Designing a minibinder against a RelE/ParE family toxin

The target is a RelE/ParE family toxin from a type II toxin-antitoxin system of Acidobacteriota. Its site combines strands carrying hydrophobic and basic side chains, acidic helices and a largely hydrophobic loop.

Target sequence: MKKYKVILHPDAETDINSSFEWGSRAWGRENAKAWVRQIRQTIKNRLTSMPLGCPLAPENEELDIPVRQLIVGRYRILFIVEKGTVTILHLRGPYVPQLYSSEEAED

Starting binder, 89 residues: VPRRTLRARTAAPTPEDRDELERVLRRAAEVLGLDIVLEPGEERISAAELRALLNRVLAQGGTDLSTMAAAVGLINLISAAERLERAAQ

Co-folded model of the target and the binder:
């Protein structure tokens, strides 16, 4: 059975912490803690065994780097696989900054 | 001799957008060996400026994780900046 080491880049850790802070204000601290625990466990469970089964992320088209994505509910988890290691580069979730969607805004 | 400073405007619609922009810029500066000066204010960093930064990061040619994280962050920001600039025309 081949297992991959799963680590988070500091940027991905920051993404989780930012989501936790937002979730703490929106849902309360205990619910946000439970969410953090569950997302970390899901990442480990899904990416330890078959990370190469996940599709390449759209970002790969422009960057020519092998970034893959795992979609869990409304989260996009962006990672790379190198020599038995999975490194999570970013998490994108429901609390993605609105800066990047202003094209639809009239004002 | 490494370049000394990356100066970057950090205006953004929300504090969360500004935090994301600053993180990506700090990672890019780290990859390029630059000191960073973040300039708060009313003006946004342009898509062209972000693309030039992406090109510099990619020209490093590194396959290390920080380079890849910076590149992914930058392409996301470029897409957003391009949308904002089209909307403003």
């Amino acid at each position: 059975m081949k297992k991959y080491k799963v680590i988070l880049h500091p940027d991905a850790e920051t993404d989780i912490n930012s989501s936790f802070e937002w979730g703490s204000r929106a849902w309360g601290r205990e619910n946000a803690k439970a969410w953090v625990r569950q997302i970390r466990q899901t990442i480990k469970n899904r990416l330890t065994s078959m990370p190469l089964g996940c599709p390449l992320a759209p970002e790969n088209e422009e960057l020519d780097i092998p970034v893959r994505q795992l979609i869990v509910g409304r989260y996009r988890i962006l990672f790379i696989v190198e020599k038995g290691t999975v490194t999570i580069l970013h998490l994108r979730g429901p609390y993605v900054p609105q800066l990047y969607s202003s094209e639809e805004a009239e004002d | 001799v490494p370049r000394r400073t990356l100066r970057a405007r950090t205006a953004a619609p929300t504090p969360e957008d500004r935090d994301e922009l600053e993180r990506v810029l700090r990672r890019a500066a780290e990859v390029l060996g630059l000191d960073i000066v973040l300039e708060p204010g009313e003006e946004r960093i342009s898509a062209a400026e972000l693309r030039a930064l992406l090109n510099r990061v990619l020209a490093q040619g590194g396959t290390d994780l920080s380079t890849m994280a910076a590149a992914v962050g930058l392409i996301n920001l470029i897409s957003a900046a391009e949308r904002l600039e089209r909307a403003a025309q």

At the start, binder helix 3 lies across the target's strands and the loop around its Leu63, while helices 1 and 2 supply salt bridges. All structures and outcomes here are computed, and none is measured. Each design mutates the best binder so far, called the reference, and its mutations are kept only if it does better.

Swap in Arg27 to Asn and Arg83 to Ser, and predicted binding ends up weaker. In the reference, Arg27 on helix 1 rests against target His9 and pairs with target Asp11, while Arg83 on helix 3 has no lasting contact. Short, neutral Asn cannot form that salt bridge, but the mutant has no reliable pose and either change could be responsible.

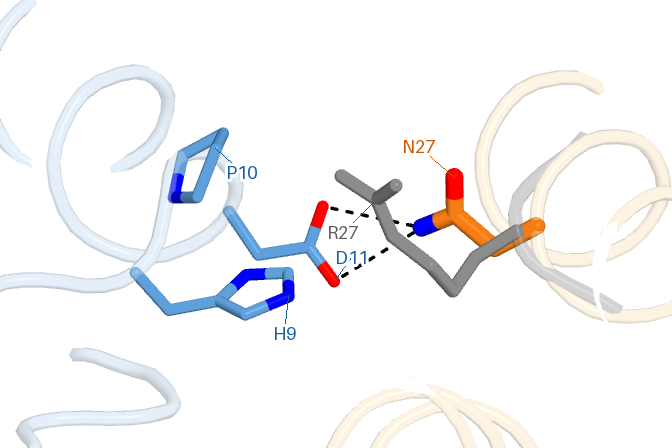
Arg27 to Asn near target His9, Pro10 and Asp11, with the old side chain gray, the new one orange and target residues blue. The close-ups each come from a single predicted structure, whose polar contacts are dashed; the text counts only contacts that most of the models share.

The predicted effect of Arg27 to His with Arg86 to Leu is reduced binding. Arg86 on helix 3 has no regular target partner, so suspicion falls on His27, probably too short and too weakly charged for target Asp11. No dependable pose is available to check this.

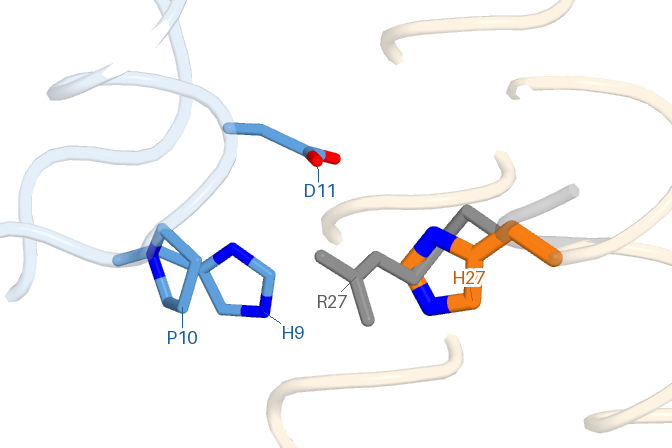
Arg27 to His beside target His9, Pro10 and Asp11.

Here's what Leu84 to Tyr does: it leaves predicted affinity about unchanged. Leu84 on helix 3 touches target Leu99, whereas Tyr finds no consistent contact, suggesting that this packing contributes little. The starting binder remains the reference.

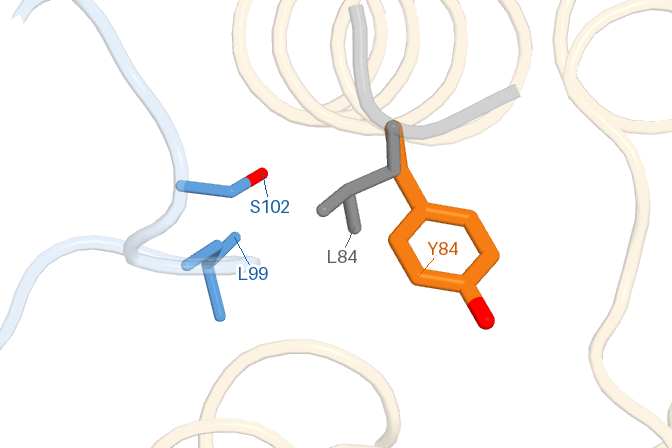
Leu84 to Tyr with target Leu99 and Ser102.

Should the binder carry Pro13 to Tyr and Leu65 to Lys, its affinity is expected to fall. Pro13 sits in a loop without a stable contact, while Leu65 on helix 3 lies against target Ile80 and Thr87. A charge may suit that patch poorly, though the pose is uncertain and the mutations are not separated.

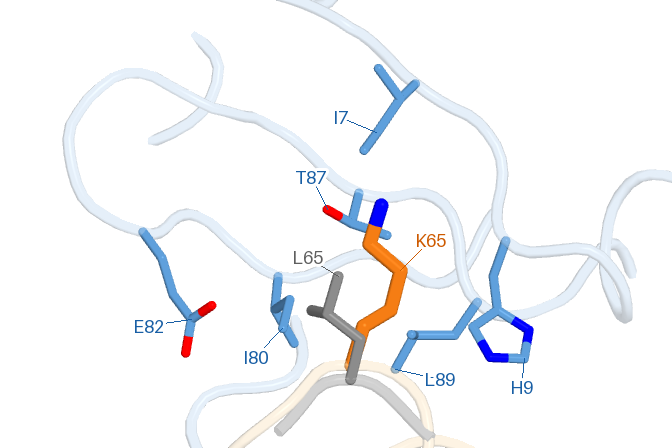
Leu65 to Lys overlaid on the reference pose, near target Ile80, Glu82 and Thr87.

Swap in Glu20 to Gln and Leu58 to Lys, and you get a stronger predicted binder, which becomes the reference. On helix 1, position 20 trades its salt bridge with target Arg92 for packing. On helix 2, where Leu58 had no steady partner, Lys forms a salt bridge with target Glu62 and hydrogen bonds to its backbone. That charge match is a plausible cause, but the pose also shifts: binder Asp17 takes up target Arg92 and binder Val72 reaches target Leu78, while binder Met68 and Ala71 lose some packing.

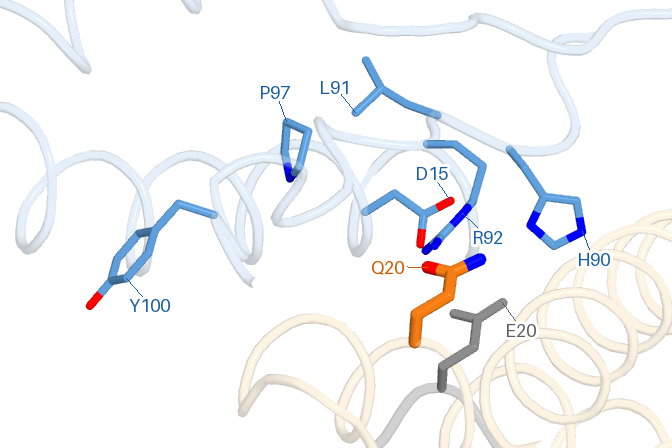
Glu20 to Gln among target Asp15, His90 and Arg92.

The effect of Ala69 to Gly is a drop in modelled binding. Ala69 on helix 3 sits against target His9 and makes a backbone hydrogen bond to target His90, whereas Gly only grazes His90. Losing the methyl group probably loosens both packing and helix, despite a new hydrogen bond from binder Asn76 to target Arg76.

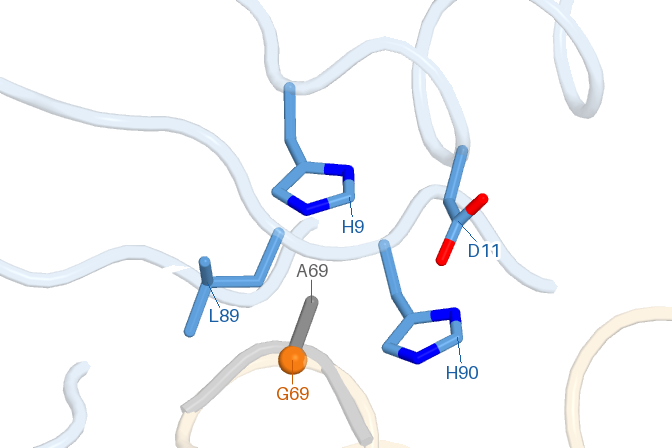
Ala69 to Gly beside target His9, Leu89 and His90.

Arg27 to Gln lowers predicted affinity sharply. The reference has a salt bridge from Arg27 to target Asp11, and the mutant cannot be placed reliably. This mutation stands alone, so it supports the idea that the position needs a long, positive side chain.

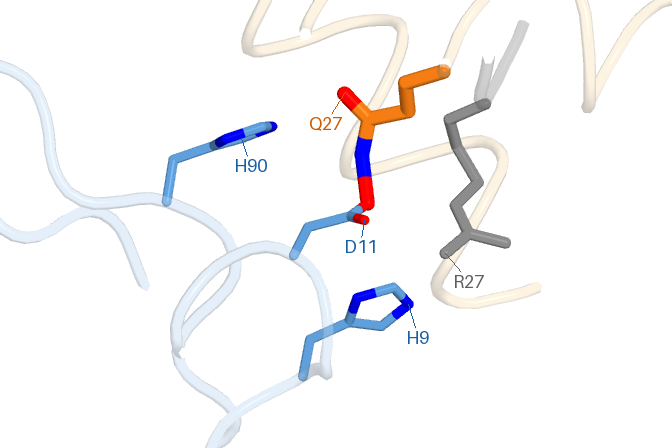
Arg27 to Gln near target His9, Asp11 and His90.

Should the binder carry Ala71 to Lys, its computed affinity rises. Ala71 on helix 3 hardly reaches target Leu63, while Lys packs against it, presumably using the hydrocarbon stretch of its side chain. Lys71 joins the reference.

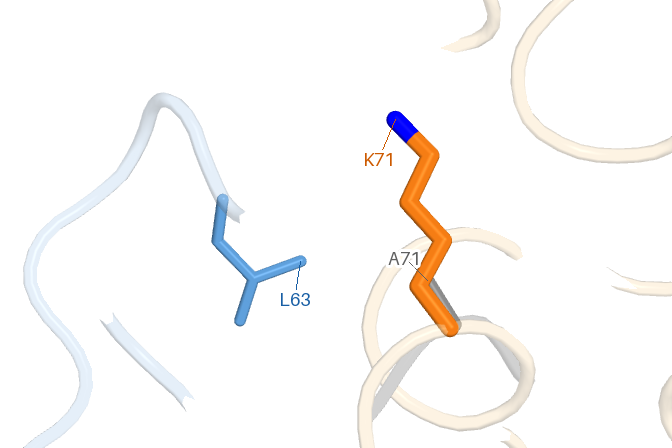
Ala71 to Lys next to target Leu63.

Swap in Ser66 to Asn and Leu77 to Glu, both on helix 3, and predicted binding ends up stronger. Ser66 only brushes target His9, but Asn hydrogen bonds to it. Position 77 gives up packing against target Tyr95 for a salt bridge with target Arg92. Either polar gain could outweigh the packing that binder Pro13 and Arg23 also lose, and both mutations carry forward.

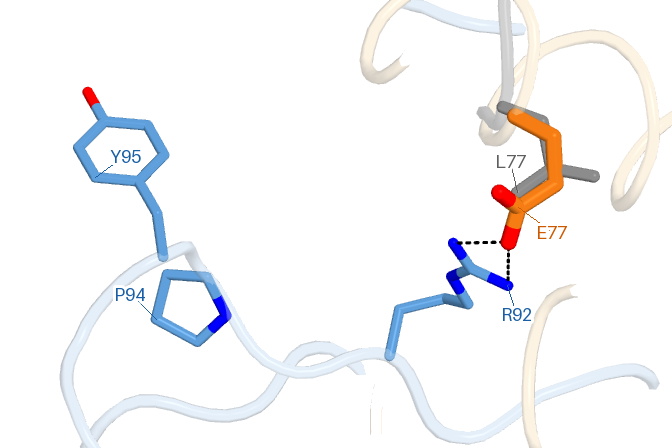
Leu77 to Glu with target Arg92, Pro94 and Tyr95.

With Leu54 to Ile and Leu65 to Val, modelled binding is comparable to the reference, so neither is kept. Position 54 on helix 2 skims target Glu62 either way, and position 65 moves its packing from target Thr87 to target His9. These conservative changes seem tolerated, even though binder Glu16 and Lys58 lose hydrogen bonds.

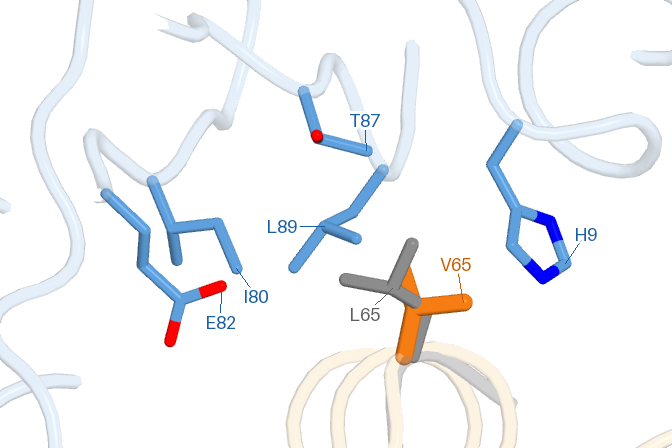
Leu65 to Val near target His9, Ile80 and Thr87.

Here's what Ile75 to Thr does: it greatly lowers predicted affinity. Ile75 on helix 3 nestles among target Glu59, Glu62 and Leu63. Smaller, polar Thr probably fails to fill that space, and no trustworthy pose emerges.

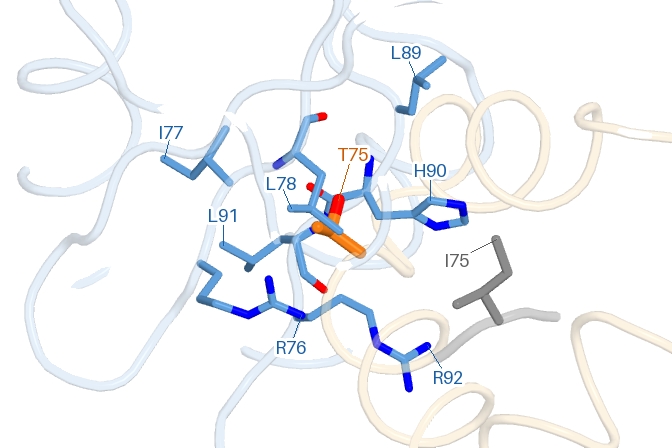
Ile75 to Thr overlaid on the reference pose, with target Leu78, His90 and Arg92.

Should the binder carry Arg27 to His and Asn76 to Glu, its expected affinity falls steeply. In the reference, Arg27 pairs with target Asp11, and Asn76 on helix 3 hydrogen bonds to target Glu59 and Arg92. The new Glu may repel Glu59, but the pose is unresolved and losing Arg27 could suffice.

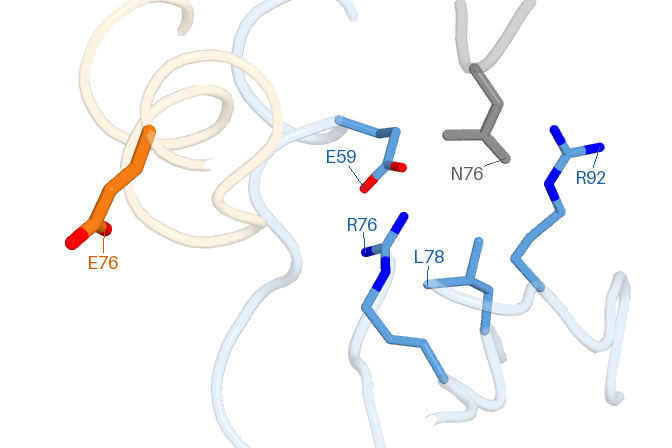
Asn76 to Glu overlaid on the reference pose, near target Glu59 and Arg92.

Swap in Arg23 to Ala and Val72 to Ala, and the binder is predicted to be far weaker, with no settled pose. Arg23 on helix 1 lies against target Thr14 and pairs with target Asp15, while Val72 on helix 3 contacts target Val67 and His90. Ala removes charge at the first position and bulk at the second, and either loss might dominate.

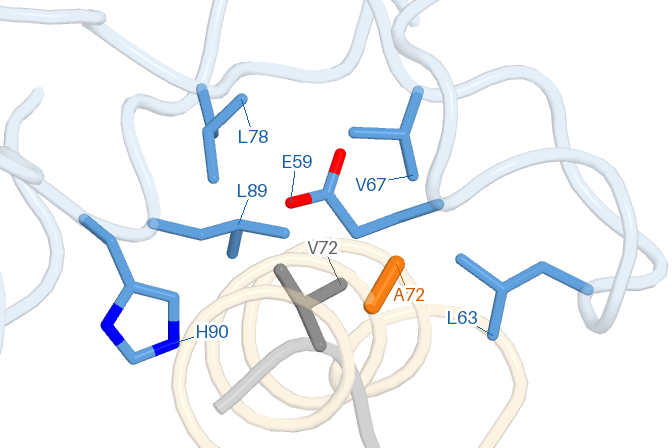
Val72 to Ala overlaid on the reference pose, among target Val67, Leu78 and His90.

The effect of Gly73 to His is reduced binding in the prediction. Gly73 on helix 3 makes a backbone hydrogen bond to target His90. The new His packs against that residue and hydrogen bonds to it and to target Asp15, but the binder shifts. Its Ala69 loses the hydrogen bond to target His90 and its Asn76 stops packing against target Glu59, although its Glu16 gains target Arg25. The added bulk seems to cost more than the new contacts return.

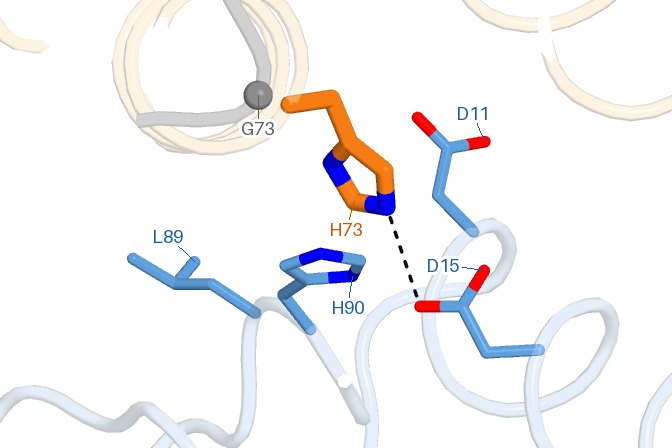
Gly73 to His beside target Asp15 and His90.

Arg83 to Ile lowers computed affinity by a large margin. Arg83 has no persistent target contact and the mutant has no reliable pose, so the contacts do not explain this result.

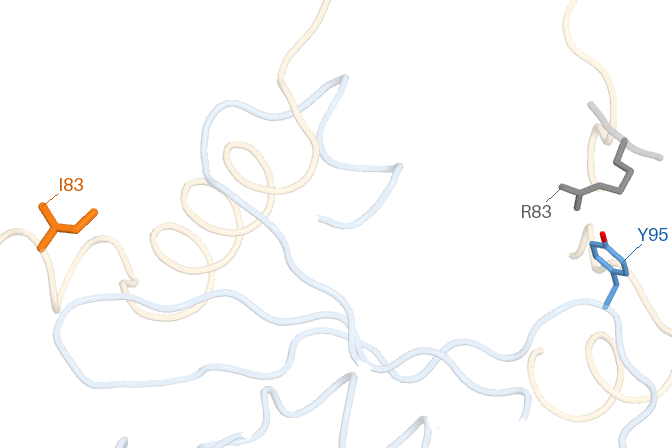
Arg83 to Ile overlaid on the reference pose, with target Tyr95.

Should the binder carry Leu65 to Pro, its predicted affinity rises, and this design becomes the reference. Pro touches target Thr87 as Leu did, but the pose moves. Binder Glu16, Arg27 and Thr63 gain contacts with target Arg25, His9 and Ile65 respectively, while some contacts with target Ser19, Glu59 and His90 go. Pro often suits the beginning of a helix, so it may help by reseating helix 3.

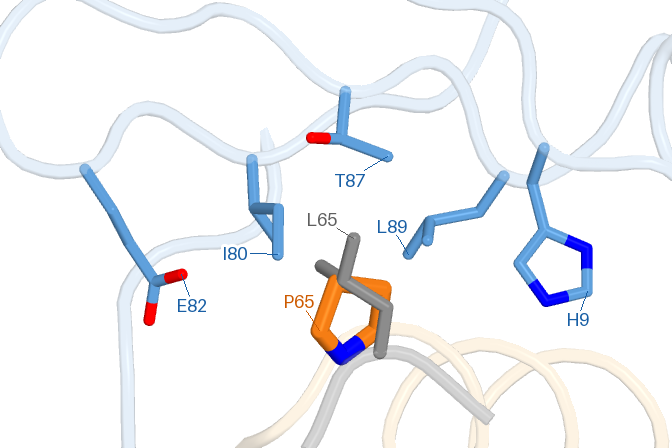
Leu65 to Pro near target His9, Ile80 and Thr87.

Swap in Ala69 to Val and Arg86 to Lys, and the design is predicted to bind much like the reference, which stays. Val retains Ala's contacts with target His9, Leu89 and His90 and adds target Asp11, while binder Arg27 comes off target His9, perhaps an even trade. Position 86 still has no steady partner.

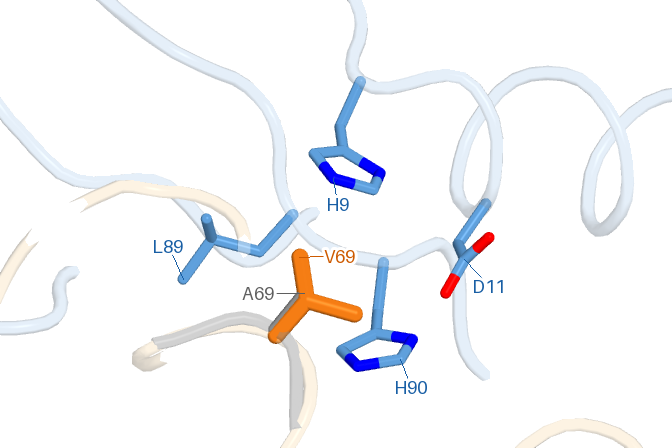
Ala69 to Val among target His9, Asp11, Leu89 and His90.

The best design overall carries Glu20 to Gln, Leu58 to Lys, Leu65 to Pro, Ser66 to Asn, Ala71 to Lys and Leu77 to Glu. It is predicted to bind far better than the start, with a confidently modelled interface. In that complex, binder Lys71 also pairs with target Asp64, while binder Gln20 and Glu77 are no longer among the contacts.

Final sequence: VPRRTLRARTAAPTPEDRDQLERVLRRAAEVLGLDIVLEPGEERISAAELRALLNRVKAQGGTDPNTMAAKVGLINEISAAERLERAAQ

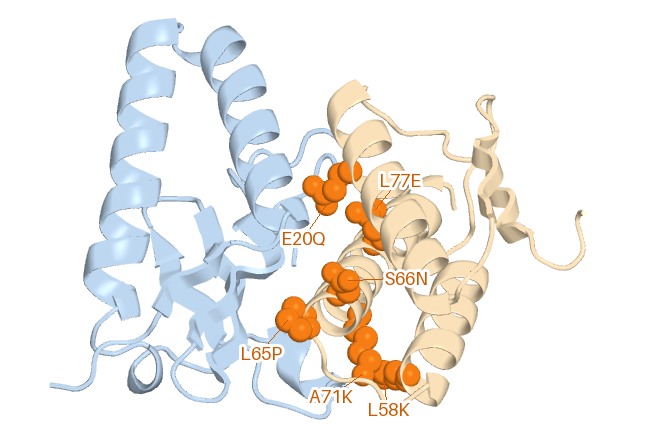
The final complex, with the target pale blue, the binder pale orange and side chains that differ from the start as orange spheres.

For this target, the predictions favor a snug helix 3 flanked by complementary charges. Keep hydrophobic Met68, Val72 and Ile75 over the target surface around Leu63, Val67 and Leu89, with Ala or Val at 69 and Pro at 65. Binder Asn66 supplies hydrogen bonding to target His9, and binder Asn76 to target Glu59 and Arg92. Around that core, long positive side chains at binder positions 23, 27, 51, 58 and 71 meet the target's acidic residues, and binder Glu16 meets target Trp22 and Arg25.

The clearest things to avoid, each isolated by a single mutation, are neutral Gln at 27, Gly at 69, bulky His at 73, polar Thr at 75 and, for reasons unknown, Ile at 83. The predictions also disfavor Lys at 65, Glu at 76 and Ala at 23 and 72, though that evidence comes only from paired mutations.